# A Nanobody Against the Helical Face of a Hemerythrin-like Protein

An aspartate flanked by aromatic rings lay at the heart of the site on the target, a hemerythrin-like domain-containing protein. The helical surface around it mixed further acidic side chains with nonpolar ones, and the binder was a nanobody (VHH). Every effect on binding described here is a prediction drawn from computed structures, and nothing was measured.

Target sequence: MTQIEWDDSLSVGIKLIDEQHKMLIQRIKDLSDAVEQARGLEKILQTLDFMIDYTEFHFSTEEKHMKKLGYPAFDVHKKQHDEFNSTLDCLVEDFEEEGATDALSISINTFLINWLVKHIKSMDKKFGEFLQKKEFEI

Starting nanobody: QLQLVESGGGLVQAGGSMRLSCAASGTLVGYDLGWHRQAPGKQRELVAKISRFVIEYDDSVKGRFTISRDNTKNTVYLQMNSLKVEDTAVYYCAAYHIFRKTWEYWGQGTQVTVSS

A model of the two together, with the target as the first chain:
Amino acid sequence: MTQIEWDDSLSVGIKLIDEQHKMLIQRIKDLSDAVEQARGLEKILQTLDFMIDYTEFHFSTEEKHMKKLGYPAFDVHKKQHDEFNSTLDCLVEDFEEEGATDALSISINTFLINWLVKHIKSMDKKFGEFLQKKEFEI
Amino acid sequence: QLQLVESGGGLVQAGGSMRLSCAASGTLVGYDLGWHRQAPGKQRELVAKISRFVIEYDDSVKGRFTISRDNTKNTVYLQMNSLKVEDTAVYYCAAYHIFRKTWEYWGQGTQVTVSS
């Protein structure tokens, strides 16, 4: 499976957001580990549930600050969050119906890694730049 | 897929305490749990919602009610202290779908009656 590790190229320059991104990376690694080690469907679903909850917590953190601070690109940023959630919902449904097949597990892992890296570099960095340029602290 | 069963309701004097329980069976992946209530002649209203990282309360119950969850028993609780006659209602356990942002599963409800 594709592996992801934190490195400083992923930093958006905001401590709170960087720490949450590190936690998301760890949740993706936990899911990959549970799948690769064939820990059974219940354990994989528990790991996925934790990751889902943390992702929603992270998105809510960003969206709350964007609204409070009048971030101009809030709607475009939230739209990406909504699209991710819709896709993840479909994948979770497939997991519950089909179980932890190799194909589905690879698709979830690959989707999550690719989405997260792209989202950080294209969208979260812009929010980080906004916060720094305006000298906002979150 | 998901069934919710409340217990613990009944009659209590004003100023007293009561604990409600909600046992969930089925998959909770992608759901938060919470409590609503419906007083006679009123619309159902949110009392509390609990997720892994965030707890929310209605302003009318803050400081008096505490929601908690025991993941080992798949059970959510509502501890109600300093009860008032206005807290008299049917209390419902419910499941909130995180992605659809809607309450989708409901228990049958348990009556809480607070007497003066």

Numbering runs sequentially along each chain and follows no antibody scheme. In the starting model, binder CDR1 lay by target D49, D53 and E96, while CDR2 covered the stretch from D49 to F57. CDR3 reached from target I52 and E56 across to N85, L88 and D89. Each candidate carried one swap in the nanobody and was compared with the baseline, the best design up to that point.

## CDR1 and CDR2 along the helices

T27D left the nanobody a much weaker predicted binder. The CDR1 threonine had formed a hydrogen bond with target E96, whereas the aspartate candidate could not be placed reliably on the target. A hydroxyl can donate a hydrogen bond to glutamate, but a carboxylate cannot and also carries the same charge, so repulsion probably replaced attraction. The starting design remained the baseline.

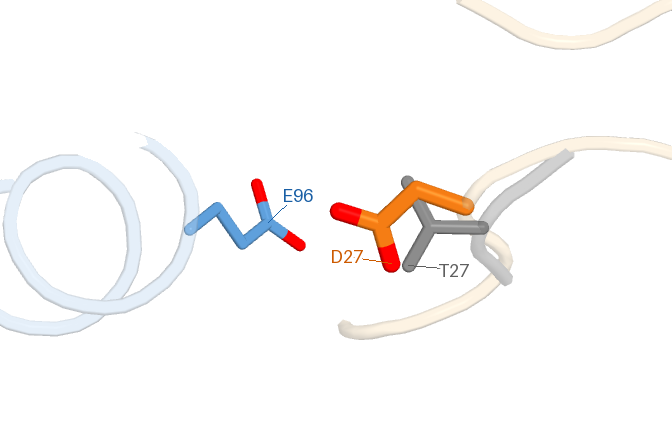
The T27D candidate is laid onto the earlier design's pose beside target E96, with the old side chain in gray, the new one in orange and the target residue in blue. Throughout, dashed lines are the polar contacts of just the one model drawn; the text goes by what most predictions agree on, which may be fewer bonds.

F53M, in CDR2, made the nanobody bind the target worse in the prediction. The binder's phenylalanine had rested against target F50, D53, Y54 and F57. Methionine kept Y54 and F57 but lost the others, and a new contact between binder V29 and target L48 did not make up the difference. A flexible chain seemed to cover this aromatic patch less well than a broad ring, and phenylalanine stayed.

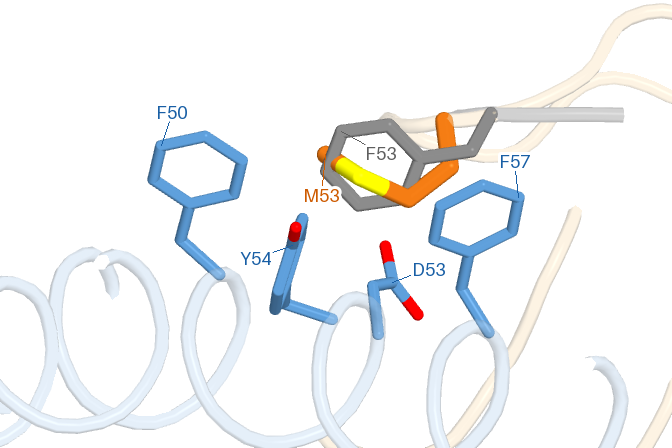
The F53M swap is shown with target F50, D53, Y54 and F57.

Swapped into the baseline, G30A boosted modelled binding. This CDR1 position kept its backbone hydrogen bond to target D49, and the added methyl group now touched target I52. The gain plausibly came from burying a little more nonpolar surface, perhaps helped by alanine's less flexible backbone. The candidate became the baseline.

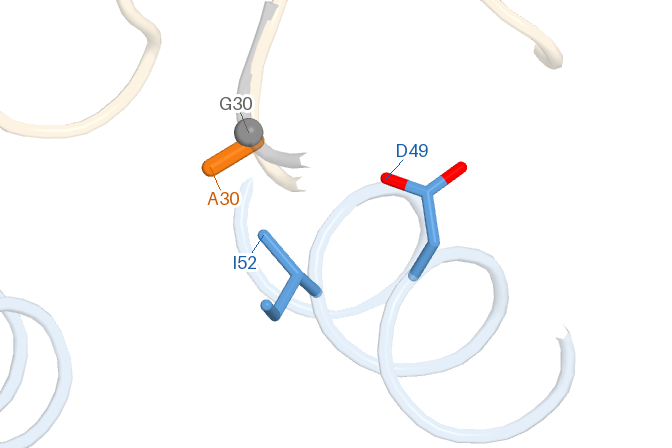
The G30A swap is shown with target D49 and I52.

## CDR3 and the surface around target I52

F99S left the nanobody a far weaker binder by prediction. The CDR3 ring had lain across target I52, N85, L88 and D89, while serine reached only N85. Such a small polar side chain probably left the hydrophobic surface of I52 and L88 uncovered. The swap was dropped.

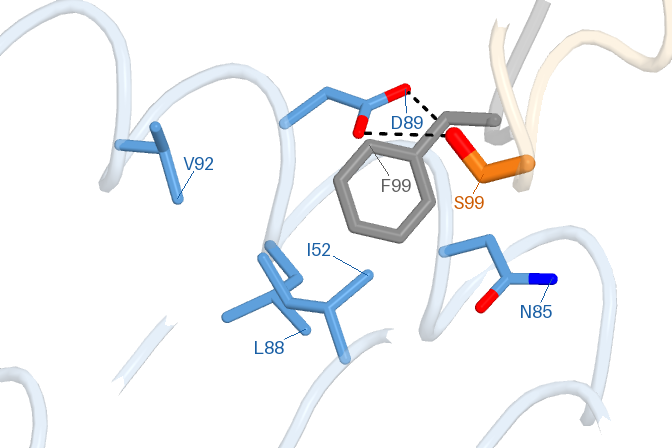
The F99S swap is shown among target I52, N85, L88, D89 and V92.

F99L, at the same position, made the nanobody bind better in the model. Leucine preserved the contacts with target I52, N85, L88 and D89. Its neighbours also gained packing, binder I98 against target I52 and D53, and binder R100 against target D89. A more compact hydrophobic residue may have let the loop settle closer while still covering the patch. F99L joined G30A in the baseline.

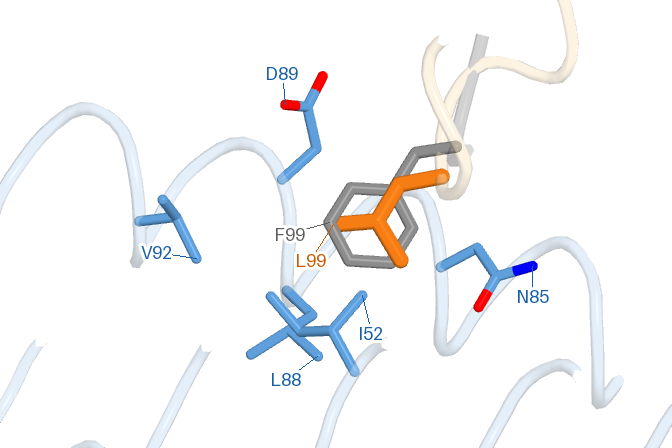
The F99L swap is shown among target I52, N85, L88, D89 and V92.

Introduced into this baseline, I98V did not appreciably alter predicted binding. The CDR3 isoleucine had touched target I52, D53 and E56, and valine, one carbon smaller, gave up only D53. Both side chains are nonpolar and branch near the backbone, which apparently sufficed here. With no clear gain, isoleucine was retained.

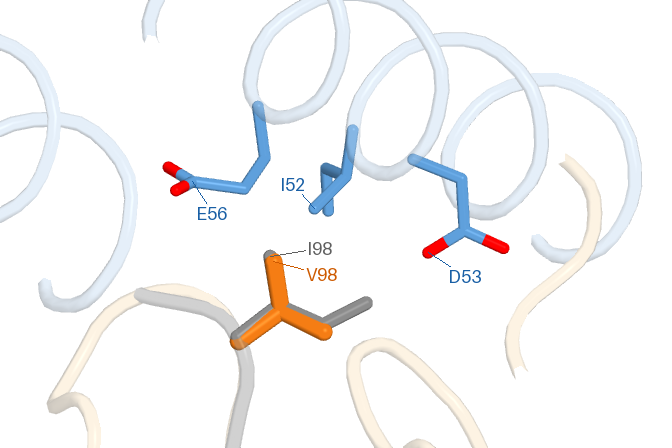
The I98V swap is shown with target I52, D53 and E56.

E104T left the nanobody a roughly equal binder in the calculation. Neither the glutamate nor the threonine at this CDR3 position made lasting contact with the target. Removing a negative charge might seem useful against an acidic surface, but this one was probably too distant to matter. The baseline kept E104.

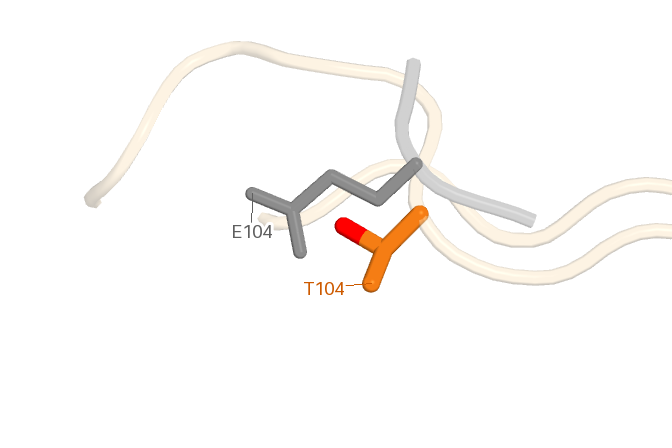
The E104T swap is shown with no target residue near enough to be drawn.

## The acidic face and its nonpolar patches

With R52H in CDR2, the nanobody was predicted to bind much as before. Arginine had formed salt bridges with target D49 and D53 and had packed against both, as well as F50. Histidine made a hydrogen bond to D49 and a backbone hydrogen bond to D53, and it still leaned on F50 and D53. These interactions appeared to be enough without the salt bridges. Arginine stayed in the baseline.

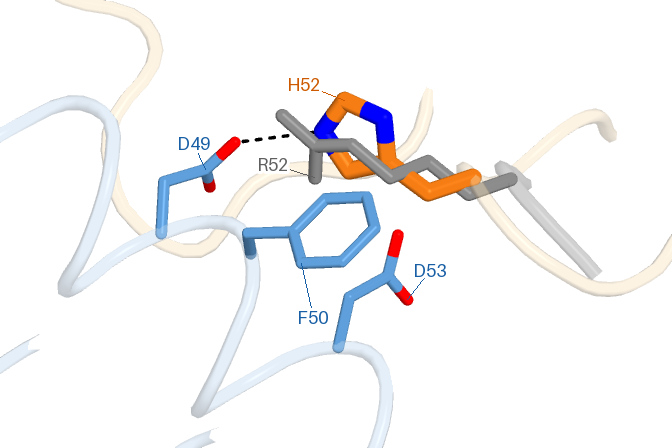
The R52H swap is shown with target D49, F50 and D53.

Swapped into the baseline, V29R severely impaired computed binding. This CDR1 valine, which had touched target D49 in the starting model, by now rested on target L45. The arginine candidate gave no dependable bound arrangement, so its contacts could not explain the loss. One reading is that a long, charged side chain did not fit a small nonpolar contact, even with acidic residues nearby. Valine was kept.

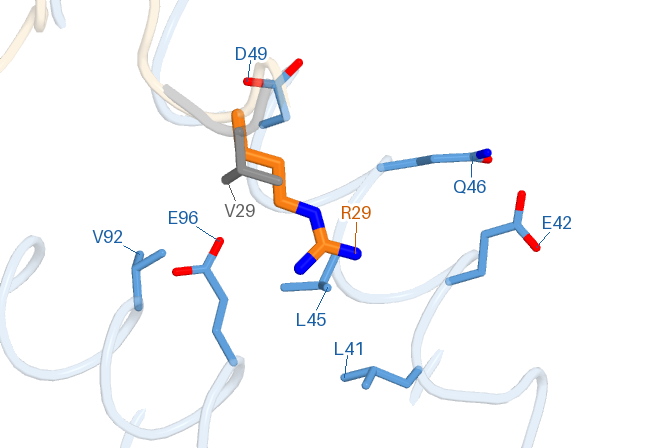
The V29R candidate is laid onto the earlier design's pose, near target residues including L45, Q46, D49 and E96.

L99K left the nanobody with much weaker expected binding. Leucine had covered target I52, N85, L88 and D89, but with lysine in CDR3 the position of the binder became uncertain. Burying a charged amino group against I52 and L88 would probably be costly. Together with the serine, phenylalanine and leucine results, this suggested that position 99 needed hydrophobic bulk, and leucine remained.

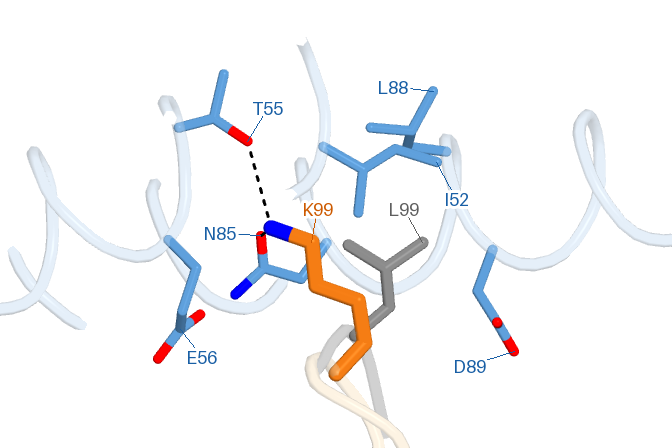
The L99K swap is shown with target I52, T55, E56, N85, L88 and D89.

F53K made the nanobody bind far worse in the prediction. The CDR2 ring's contacts with target F50, D53, Y54 and F57 disappeared, and the binder adopted a different pose. There the lysine formed salt bridges with target D94 and E97 and packed against E97. These new bridges apparently could not repay the loss of the original arrangement. As with methionine, the result pointed to a preference for the aromatic ring, which was retained.

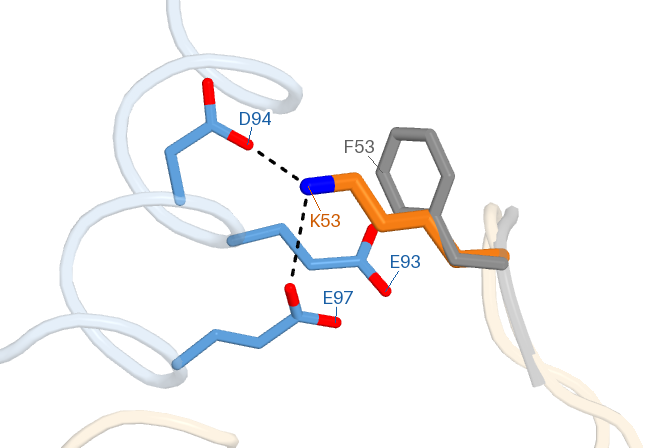
The F53K swap is shown with the old binder laid onto the new pose, beside target E93, D94 and E97.

## Contacts with target D53, E56, D89 and E93

Placed in the baseline, R100H sharply reduced modelled binding. The CDR3 arginine had lain against target D89 and formed salt bridges with D89 and E93. No trustworthy complex emerged for the histidine candidate. Histidine is shorter and mostly uncharged near neutral pH, so it probably could not engage these carboxylates. The exchange tolerated at binder position 52 thus did not transfer to position 100, and it was discarded.

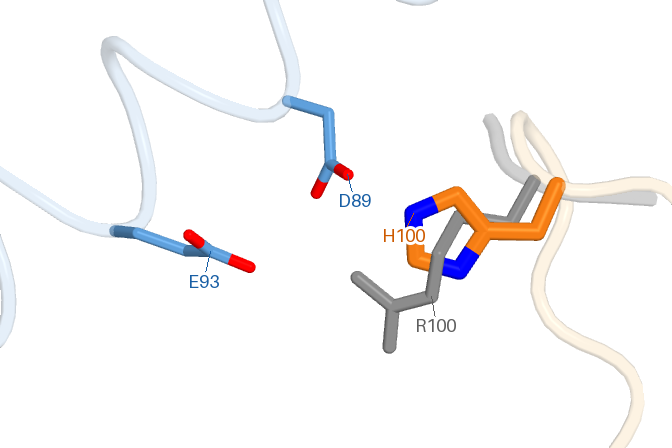
The R100H candidate is laid onto the earlier design's pose beside target D89 and E93.

K101S left the nanobody about as good a predicted binder as the baseline. The CDR3 lysine had formed a salt bridge with target E56, whereas serine had no persistent partner. Exposed salt bridges often contribute little because water solvates the separated charges well, and that may have been the case here. Lysine was carried forward.

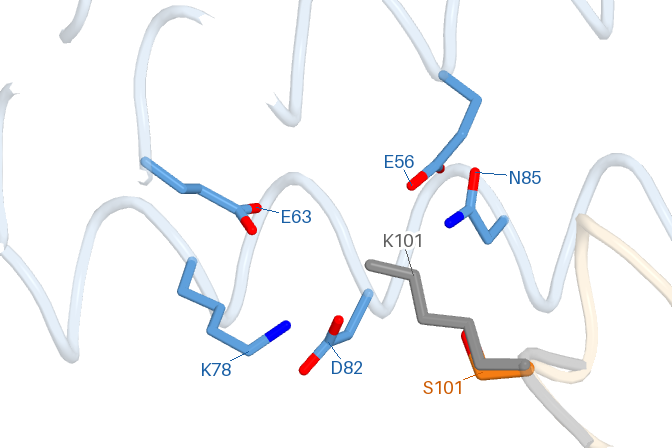
The K101S swap is shown with target E56, E63, K78, D82 and N85.

I98F made the nanobody bind much worse in the model. Phenylalanine touched the same target residues as the CDR3 isoleucine, namely I52, D53 and E56, but binder A30 lost its contact with target I52. That change alone hardly explained so large a drop. Since the smaller valine had been tolerated, the ring may have crowded the interface and nudged CDR1 away. Isoleucine stayed.

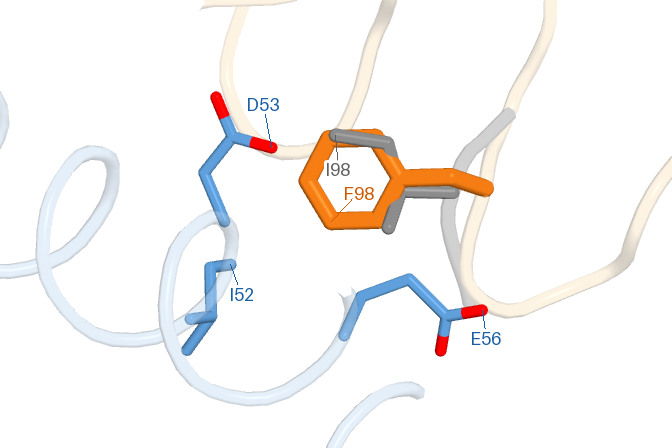
The I98F swap is shown with target I52, D53 and E56.

Swapped into the baseline, D32Q strengthened predicted binding. The CDR1 aspartate had held its negative charge close to that of target D53, and glutamine formed a hydrogen bond with the same residue. The neutral amide likely helped both by relieving repulsion and by donating to the carboxylate, although this swap could not separate the two effects. D32Q entered the baseline alongside G30A and F99L.

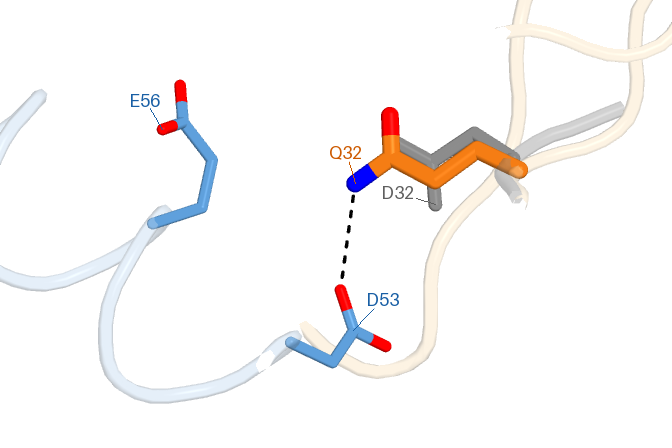
The D32Q swap is shown with target D53 and E56.

R100K left the nanobody an essentially equal binder by computation. Like arginine, lysine packed against target D89 and formed salt bridges with D89 and E93, while binder V29 picked up a contact with target D49. Set beside the histidine result, this suggested that reach and positive charge mattered more at this CDR3 position than arginine's particular shape. The baseline kept arginine.

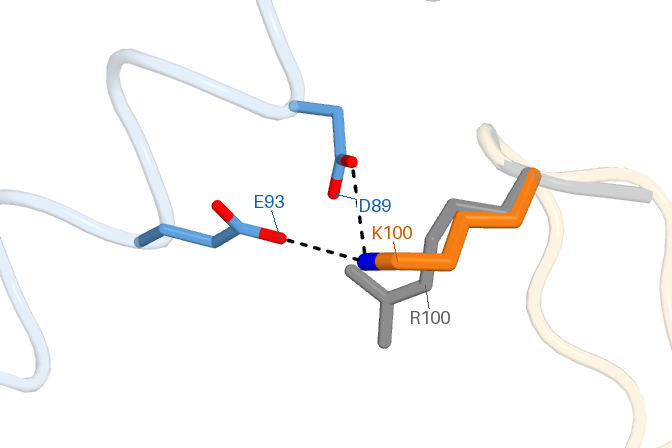
The R100K swap is shown with target D89 and E93.

## The interface as a whole

The highest-ranked design of the series was G30A/D32Q/F99L. It was predicted to bind far better than the starting nanobody, and its interface was modelled with confidence.

Final nanobody: QLQLVESGGGLVQAGGSMRLSCAASGTLVAYQLGWHRQAPGKQRELVAKISRFVIEYDDSVKGRFTISRDNTKNTVYLQMNSLKVEDTAVYYCAAYHILRKTWEYWGQGTQVTVSS

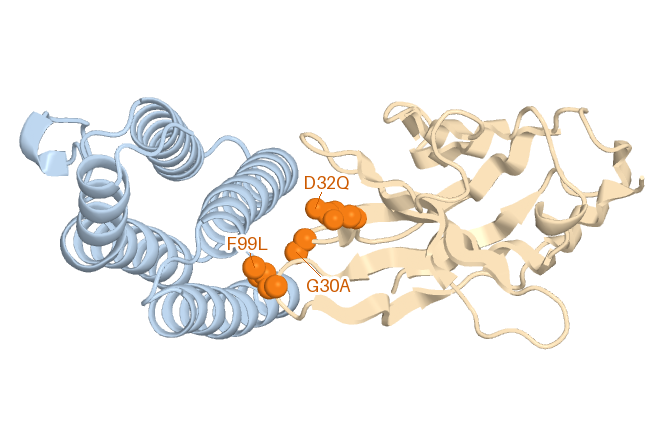
The whole final complex is shown with the target in pale blue, the binder in pale orange and the side chains of G30A/D32Q/F99L as orange spheres.

The predictions favored a binder with well-fitted hydrophobic side chains. These were an aromatic ring at binder position 53 against target F50, Y54 and F57, and a leucine at position 99 against target I52 and L88. Smaller nonpolar residues suited the surrounding binder positions: valine at 29, alanine at 30, and isoleucine or valine at 98.

Against the target's carboxylates, the models favored a long cation at binder position 100 and a neutral hydrogen-bonding residue at 32. Threonine was preferred to aspartate at 27, although its hydrogen bond to target E96 was not among the final contacts. Binder position 52 accepted arginine or histidine, and the swaps at 101 and 104 mattered little.

The changes to avoid, by these predictions, were acidic residues facing target D53 or E96, a bulky ring at binder position 98, a small polar residue at 99 and histidine at 100. Acidic as the target surface was, positive charge was strongly disfavored in place of the hydrophobic side chains at binder positions 29, 53 and 99.